An exposed strand lying beside a helix poses a double chemical problem. Its backbone needs hydrogen-bond partners in the right register, while the surface next to it mixes greasy side chains with polar ones that are costly to strip of water. A nanobody faced such a site on a DUF1652 domain-containing protein from Pseudomonas. Every structure and effect described here was computed, and none rests on a binding measurement.

The target sequence was: MMSVLEQRHIVECAFLPLACSCHIDGHESVTIQIRDPVTSQVYLNVTGISRVELSTSRQISQLVAQLRQDLRTLNSGSDRKEA

The starting nanobody was: QVQLQESGGGLVAAGGSLRLSCAASGNTDSIDEMGWYRQAPGKERELVASISSDGGTNYADSVKGRFTISRDNAKNTVYLAMASLKPEDTAVYYCAAILEGPSGRGGLYRVSRIYWGQGTQVTVSS

Modelled complex:
Amino acid sequence: MMSVLEQRHIVECAFLPLACSCHIDGHESVTIQIRDPVTSQVYLNVTGISRVELSTSRQISQLVAQLRQDLRTLNSGSDRKEA
Amino acid sequence: QVQLQESGGGLVAAGGSLRLSCAASGNTDSIDEMGWYRQAPGKERELVASISSDGGTNYADSVKGRFTISRDNAKNTVYLAMASLKPEDTAVYYCAAILEGPSGRGGLYRVSRIYWGQGTQVTVSS
């Protein structure tokens, strides 16, 4: 199984250029937060994942694909505005 | 997109009362929970009170019995009535709106979007 650091790195890199933090606590519960890197507004907050759901590259890829869709669903129409 | 506008902060003597307001605008039909958080200098932002769309409330232990959260559904506005204020309540108070996303994997995990207001200062003098 991948290390905690590797699991976090893969998840956090999947959402660049947005700021992504992946935290795995002492009970192996995973929280993922995807934010605007400038304003710190939270575009997606994810709770209820266990570390075992990140055990393989395939599991991580499936989670990332779903989270990208959730991100679009909760944020549709806002990201395309020019300043 | 949801915009939040806080008001009602200020300076008040210990034992006094204040009422904070937070008006939500934009895509407000999607809001599932609204609440108040506070952050004192050098401390982490902490939950003060929240109210869900079905009316369920939650309070931090430190404010139970002194603070009341309420909602005007017609105006998409939440209020925090603060009574018996103490110097320890001094902080910037932030309104938050939480939009829950579909948790359609049979509830295996939860996704949400969180909006923050810009904050209103509450200062309680001795």

Residues are numbered sequentially along each chain, without an antibody numbering scheme. At the start, the binder's CDR3 loop ran along the target's strand, with R110, S112 and I114 pairing backbone to backbone with target T47, N45 and V42. Binder Y109 and V111 reached across strand and helix. Each mutant was built on, and compared with, the best design so far, called the reference.

The first mutant combined G101L, G104Y and S112D in CDR3, and predicted affinity rose. The two glycines had offered little contact, whereas L101 now rested on target D70 and Y104 on Q62 and Q66, all in the helix. D112 kept the backbone bond to target N45. The added side chains plausibly helped by covering the helix, but the pose also shifted, and no single mutation could be credited. This became the reference.

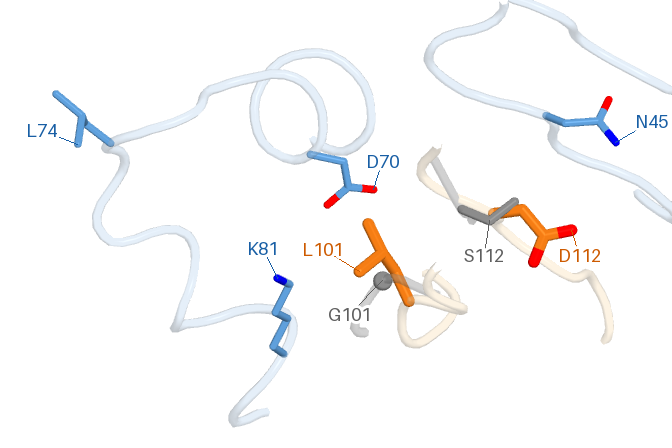
Binder S112D and G101L are shown with target N45, D70, L74 and K81, with old side chains gray, new ones orange and target residues blue. The close-ups each come from a single predicted structure, whose polar contacts are dashed; only those that persist from model to model count as bonds in the text.

Next came I114Y alone, which was predicted to bind better. In the reference, isoleucine lay against target V42 and L44, its backbone bonded to Y43. Tyrosine kept that bond and the V42 contact but exchanged L44 for Y43, suggesting that a broad ring suited this end of the strand. Nearby, binder R113 gained a hydrogen bond to target T73, and both R113 and Y115 met L74. The tyrosine was carried forward.

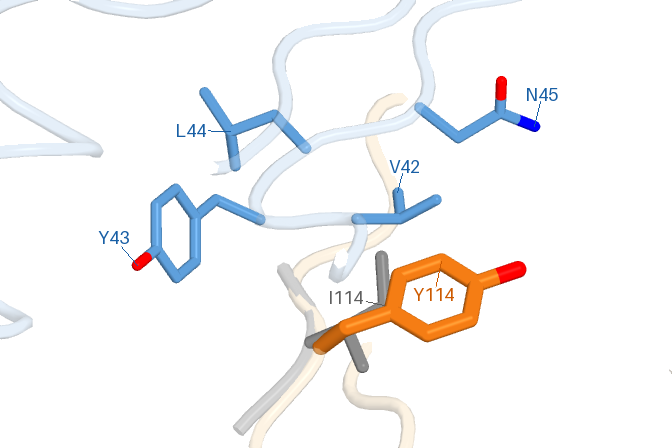
Binder I114Y is shown with target V42, Y43, L44 and N45.

With L108G, D112R and Y114R together, predicted affinity fell sharply. Position 108 only grazed target G48 either way, and R112 still paired with N45. R114, however, held none of the tyrosine's contacts, and the pose moved. A flexible, charged chain was probably a poor substitute for the ring, although the other mutations may have contributed.

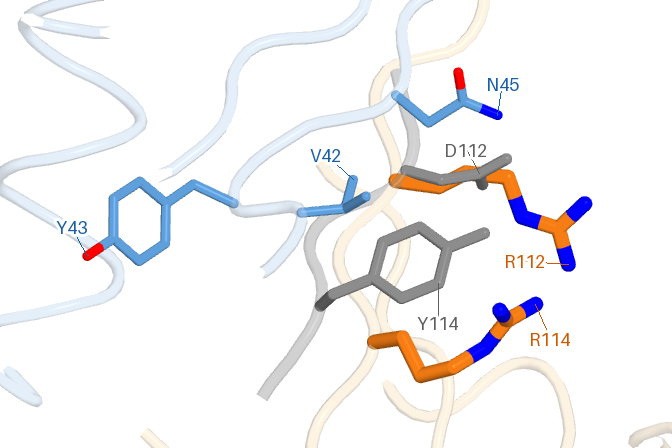
Binder D112R and Y114R are shown with target V42, Y43 and N45.

The mutant carrying L101F, L108F and Y114N was far inferior by the score. It removed the leucine on target D70 and the ring on V42 and Y43, while enlarging a residue near G48. No reliable pose emerged, so there were no new contacts to explain the result.

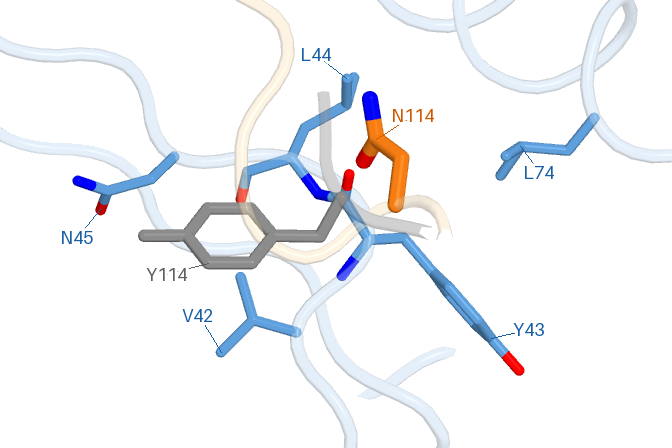
Binder Y114N, overlaid on the reference pose, is shown with target V42, Y43, L44, N45 and L74.

Reverting one residue, D112S, left predicted affinity essentially unchanged. Serine made the same backbone bond to target N45, and a salt bridge appeared elsewhere, between binder D32 and target K81. The charge at 112 therefore seemed dispensable, and the first mutant's gain more likely came from replacing the glycines. The reference kept D112.

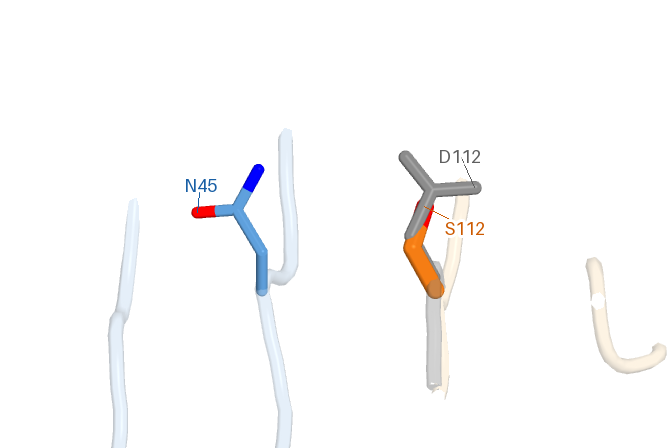
Binder D112S is shown with target N45.

Y104I, R110Y and Y114I together were predicted to bind much worse. Y104 only brushed target Q66 in this reference, and isoleucine found no lasting contact. Y110 preserved the backbone bond to T47, while I114 turned from Y43 back to L44. Binder R113 lost its bond to target T73, and Y115 left L74. Undoing I114Y probably explained part of the fall.

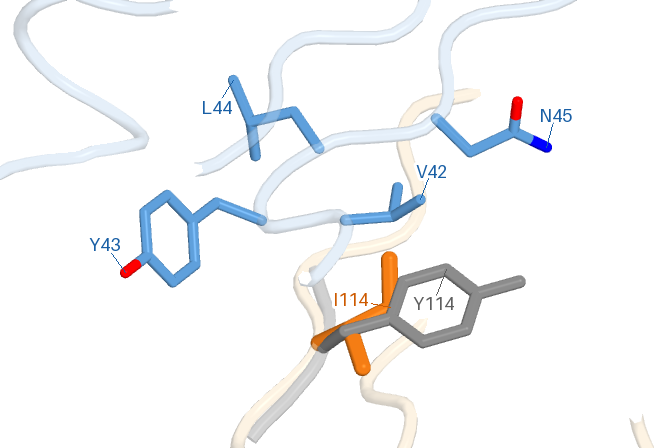
Binder Y114I is shown with target V42, Y43, L44 and N45.

The single mutation V111P lowered predicted affinity steeply. Valine had sat against target V46, whereas proline merely skimmed L44, N45, V46 and D70, and binder Y115 came away from L74. Proline folds its side chain back onto the backbone and restricts its shape, so it probably both filled the space poorly and disturbed the paired strand.

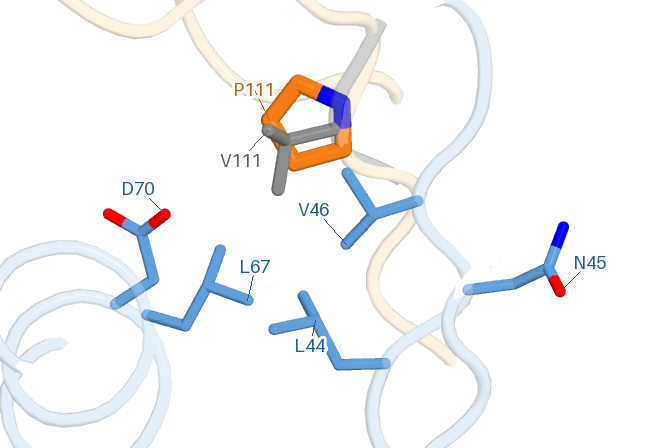
Binder V111P is shown with target L44, N45, V46, L67 and D70.

For R110L, V111M and Y115N, the prediction was much weaker binding. The original residues had paired with target T47 and leaned on V46 and L74, respectively. The mutant could not be placed with confidence, which left the responsible mutation unknown.

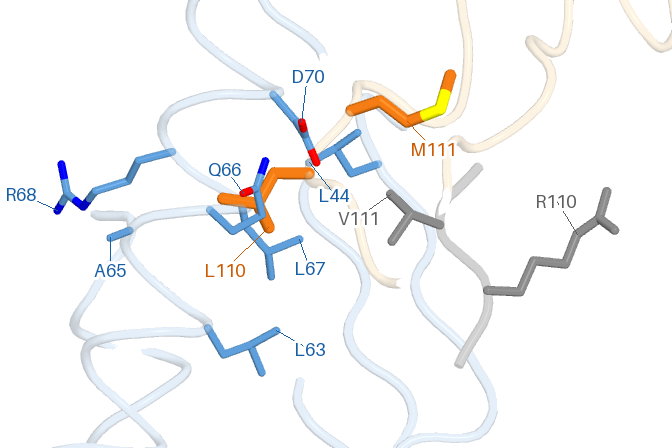
Binder V111M and R110L, overlaid on the reference pose, are shown with target residues including L44, L63, Q66, L67 and D70.

A polar set, Y104R, V111N and D112E, proved far inferior by the score. R104 formed a salt bridge with target D70, N111 hydrogen-bonded to the same residue, and E112 added a bond to N45. Yet the nonpolar contacts of position 111 with target V46 and of binder R113 with L44 disappeared. Polar bonds must compete with water, and these apparently could not repay the lost packing.

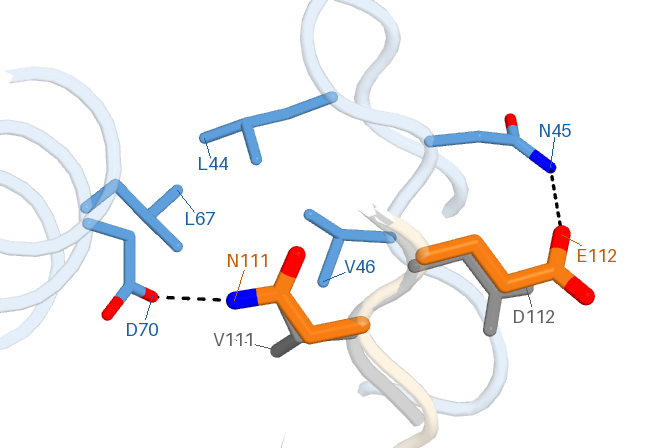
Binder V111N and D112E are shown with target L44, N45, V46, L67 and D70.

When S103G, V111I and R113M were introduced, predicted affinity rose. Position 103 had no stable contact before or after. Isoleucine, one carbon larger than valine, held target V46 and also reached L67. Methionine gave up arginine's bond to T73 but lay across L44, D70 and L74. Binder L101 moved from target D70 to R80, while D32 and E100 engaged K81. Fuller nonpolar packing between strand and helix was a reasonable explanation, though the mutations were not separated. All three entered the reference.

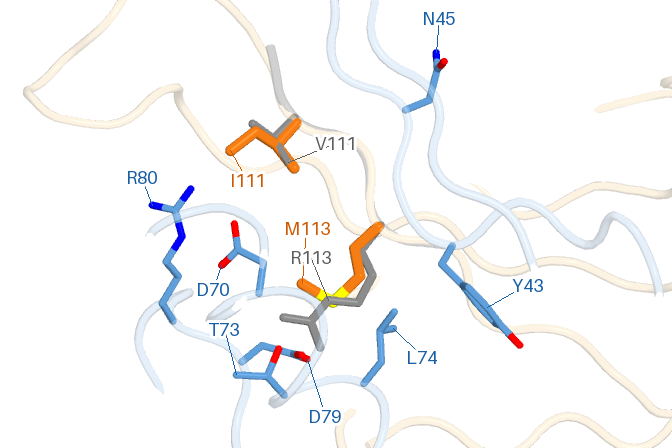
Binder R113M and V111I are shown with target residues including Y43, N45, D70, T73 and L74.

L101Y, Y109I and D112Y gave a mutant predicted to bind far worse. Y109 had spanned target V46, G48, I49 and L63, but isoleucine retained only I49. Y101 abandoned the leucine's contacts with R80 and K81 and scarcely reached D70, and the bonds from binder D32 and E100 to K81 vanished. Y112 kept its hold on N45. Losing the broad ring at 109 was a likely cause, as was the disturbance around 101.

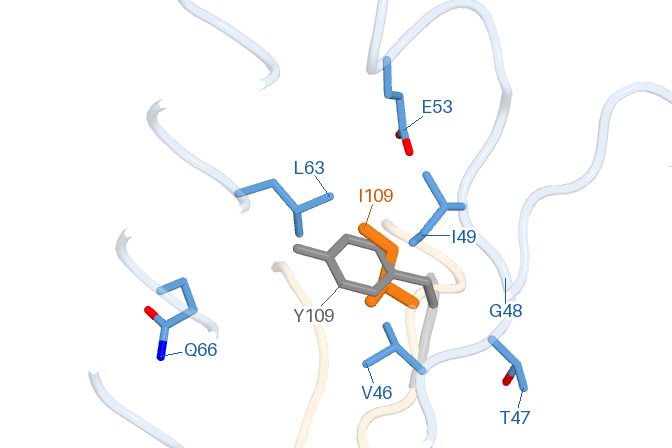
Binder Y109I is shown with target residues including V46, G48, I49 and L63.

On its own, D112T was inferior by the score. The backbone bond to target N45 survived, but packing against that residue did not, and binder E100 and Y104 lost bonds to target K81 and Q66. Since serine had been tolerated earlier, threonine's branched shape was a likelier culprit than the missing charge, although the reference had changed in between.

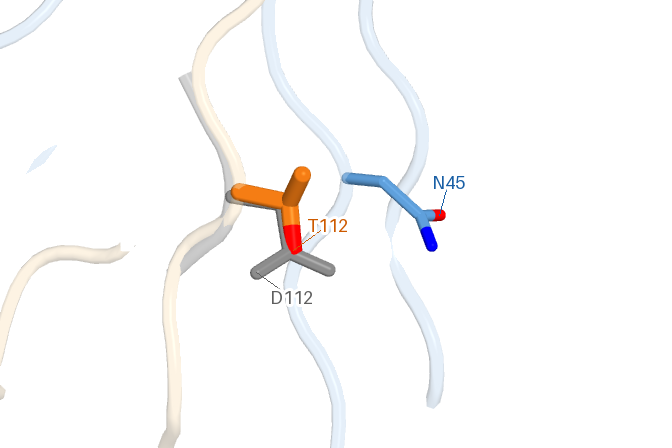
Binder D112T is shown with target N45.

Predicted affinity fell with Y104Q, Y109F and R110N. F109 reproduced the tyrosine's contacts, and N110 still paired with target T47. The visible difference lay at 104, where tyrosine in this reference both packed against and hydrogen-bonded to target Q66, D70 and R80. Glutamine kept only Q66, and binder L101 slipped off R80. This pointed to Y104 as a bridge between the target's helix and its following loop, without proving it.

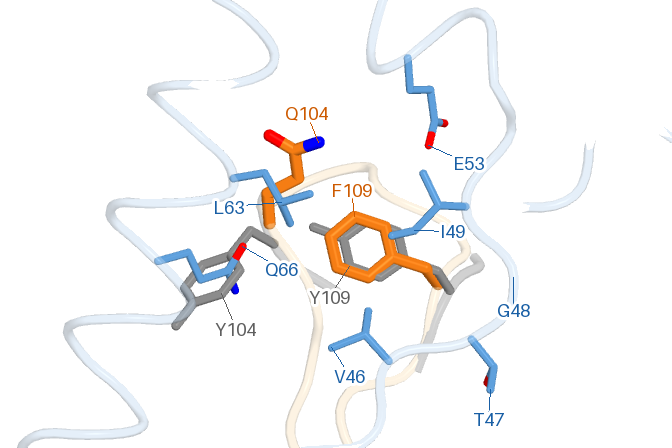
Binder Y109F and Y104Q are shown with target residues including V46, I49, L63 and Q66.

The combination Y104F, D112P and Y114S was predicted to bind much more weakly. It yielded no trustworthy pose, so only general chemistry offered clues. Phenylalanine lacked the hydroxyl available to target D70 and R80, proline had no backbone NH to offer N45, and serine was too small to cover V42 and Y43.

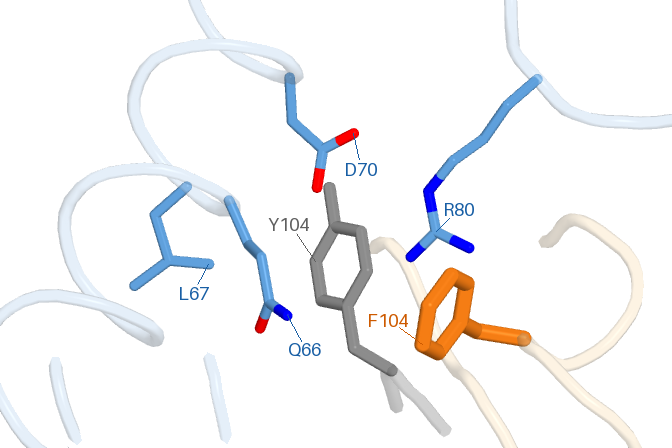
Binder Y104F, overlaid on the reference pose, is shown with target Q66, L67, D70 and R80.

Y114I, this time alone, made predicted affinity fall. Isoleucine preserved the backbone bond to target Y43 but again packed on V42 and L44 instead of V42 and Y43. The preference for tyrosine had thus appeared in both directions and in two backgrounds, supporting the idea that the side chain's contact with Y43 mattered.

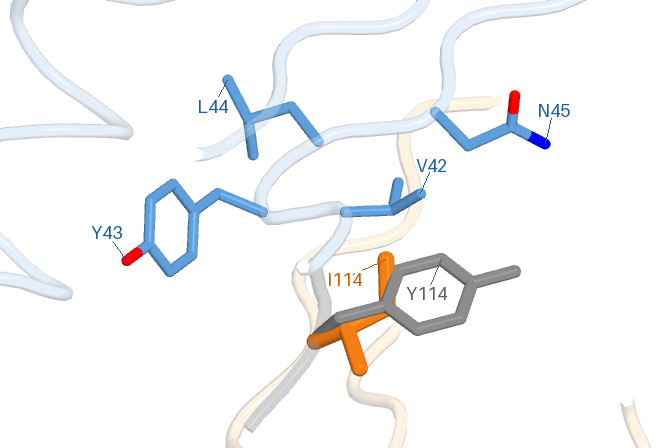
Binder Y114I is shown with target V42, Y43, L44 and N45.

With I111M, Y114R and Y115S, the design was far inferior by the score. The replaced residues had covered target V46 and L67, V42 and Y43, and L74, respectively. No dependable pose remained, so the loss could not be divided among them.

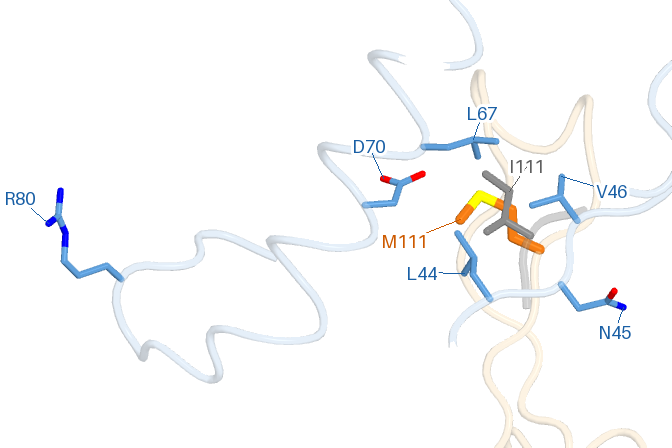
Binder I111M, overlaid on the reference pose, is shown with target residues including L44, V46, L67 and D70.

The best design overall was therefore the reference carrying G101L, S103G, G104Y, V111I, S112D, R113M and I114Y. It was predicted to bind far better than the starting nanobody, and its interface was modelled with confidence.

Its sequence was: QVQLQESGGGLVAAGGSLRLSCAASGNTDSIDEMGWYRQAPGKERELVASISSDGGTNYADSVKGRFTISRDNAKNTVYLAMASLKPEDTAVYYCAAILELPGYRGGLYRIDMYYWGQGTQVTVSS

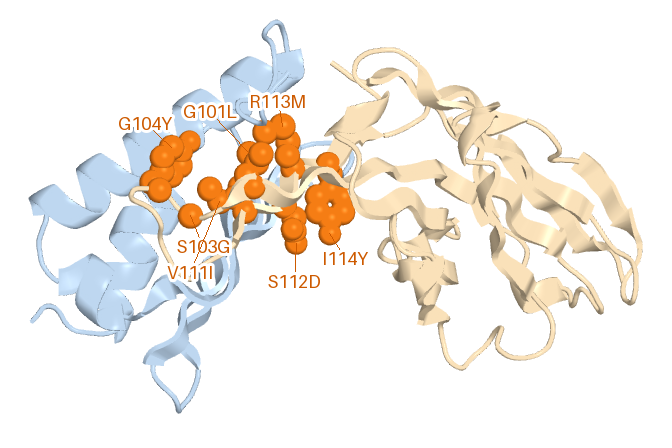
The final complex is shown with the target pale blue, the binder pale orange and the side chains that differ from the start as orange spheres.

For this target, the predictions favored a CDR3 whose backbone at 110, 112 and 114 paired with target T47, N45 and Y43. Between strand and helix they favored nonpolar side chains: an aromatic ring at binder 109 over target V46, I49 and L63, isoleucine at 111 against V46 and L67, and methionine at 113 against L44 and L74. The best-isolated preference was for tyrosine at binder 114, on target V42 and Y43, while aspartate or serine served at 112. Binder Y104 bridging target Q66, D70 and R80, L101 on R80 and K81, and Y115 on L74 were supported only by grouped mutations. The clearest things to avoid were proline at 111, threonine at 112 and loss of the ring at 114, and, more tentatively, trading nonpolar packing for extra polar bonds.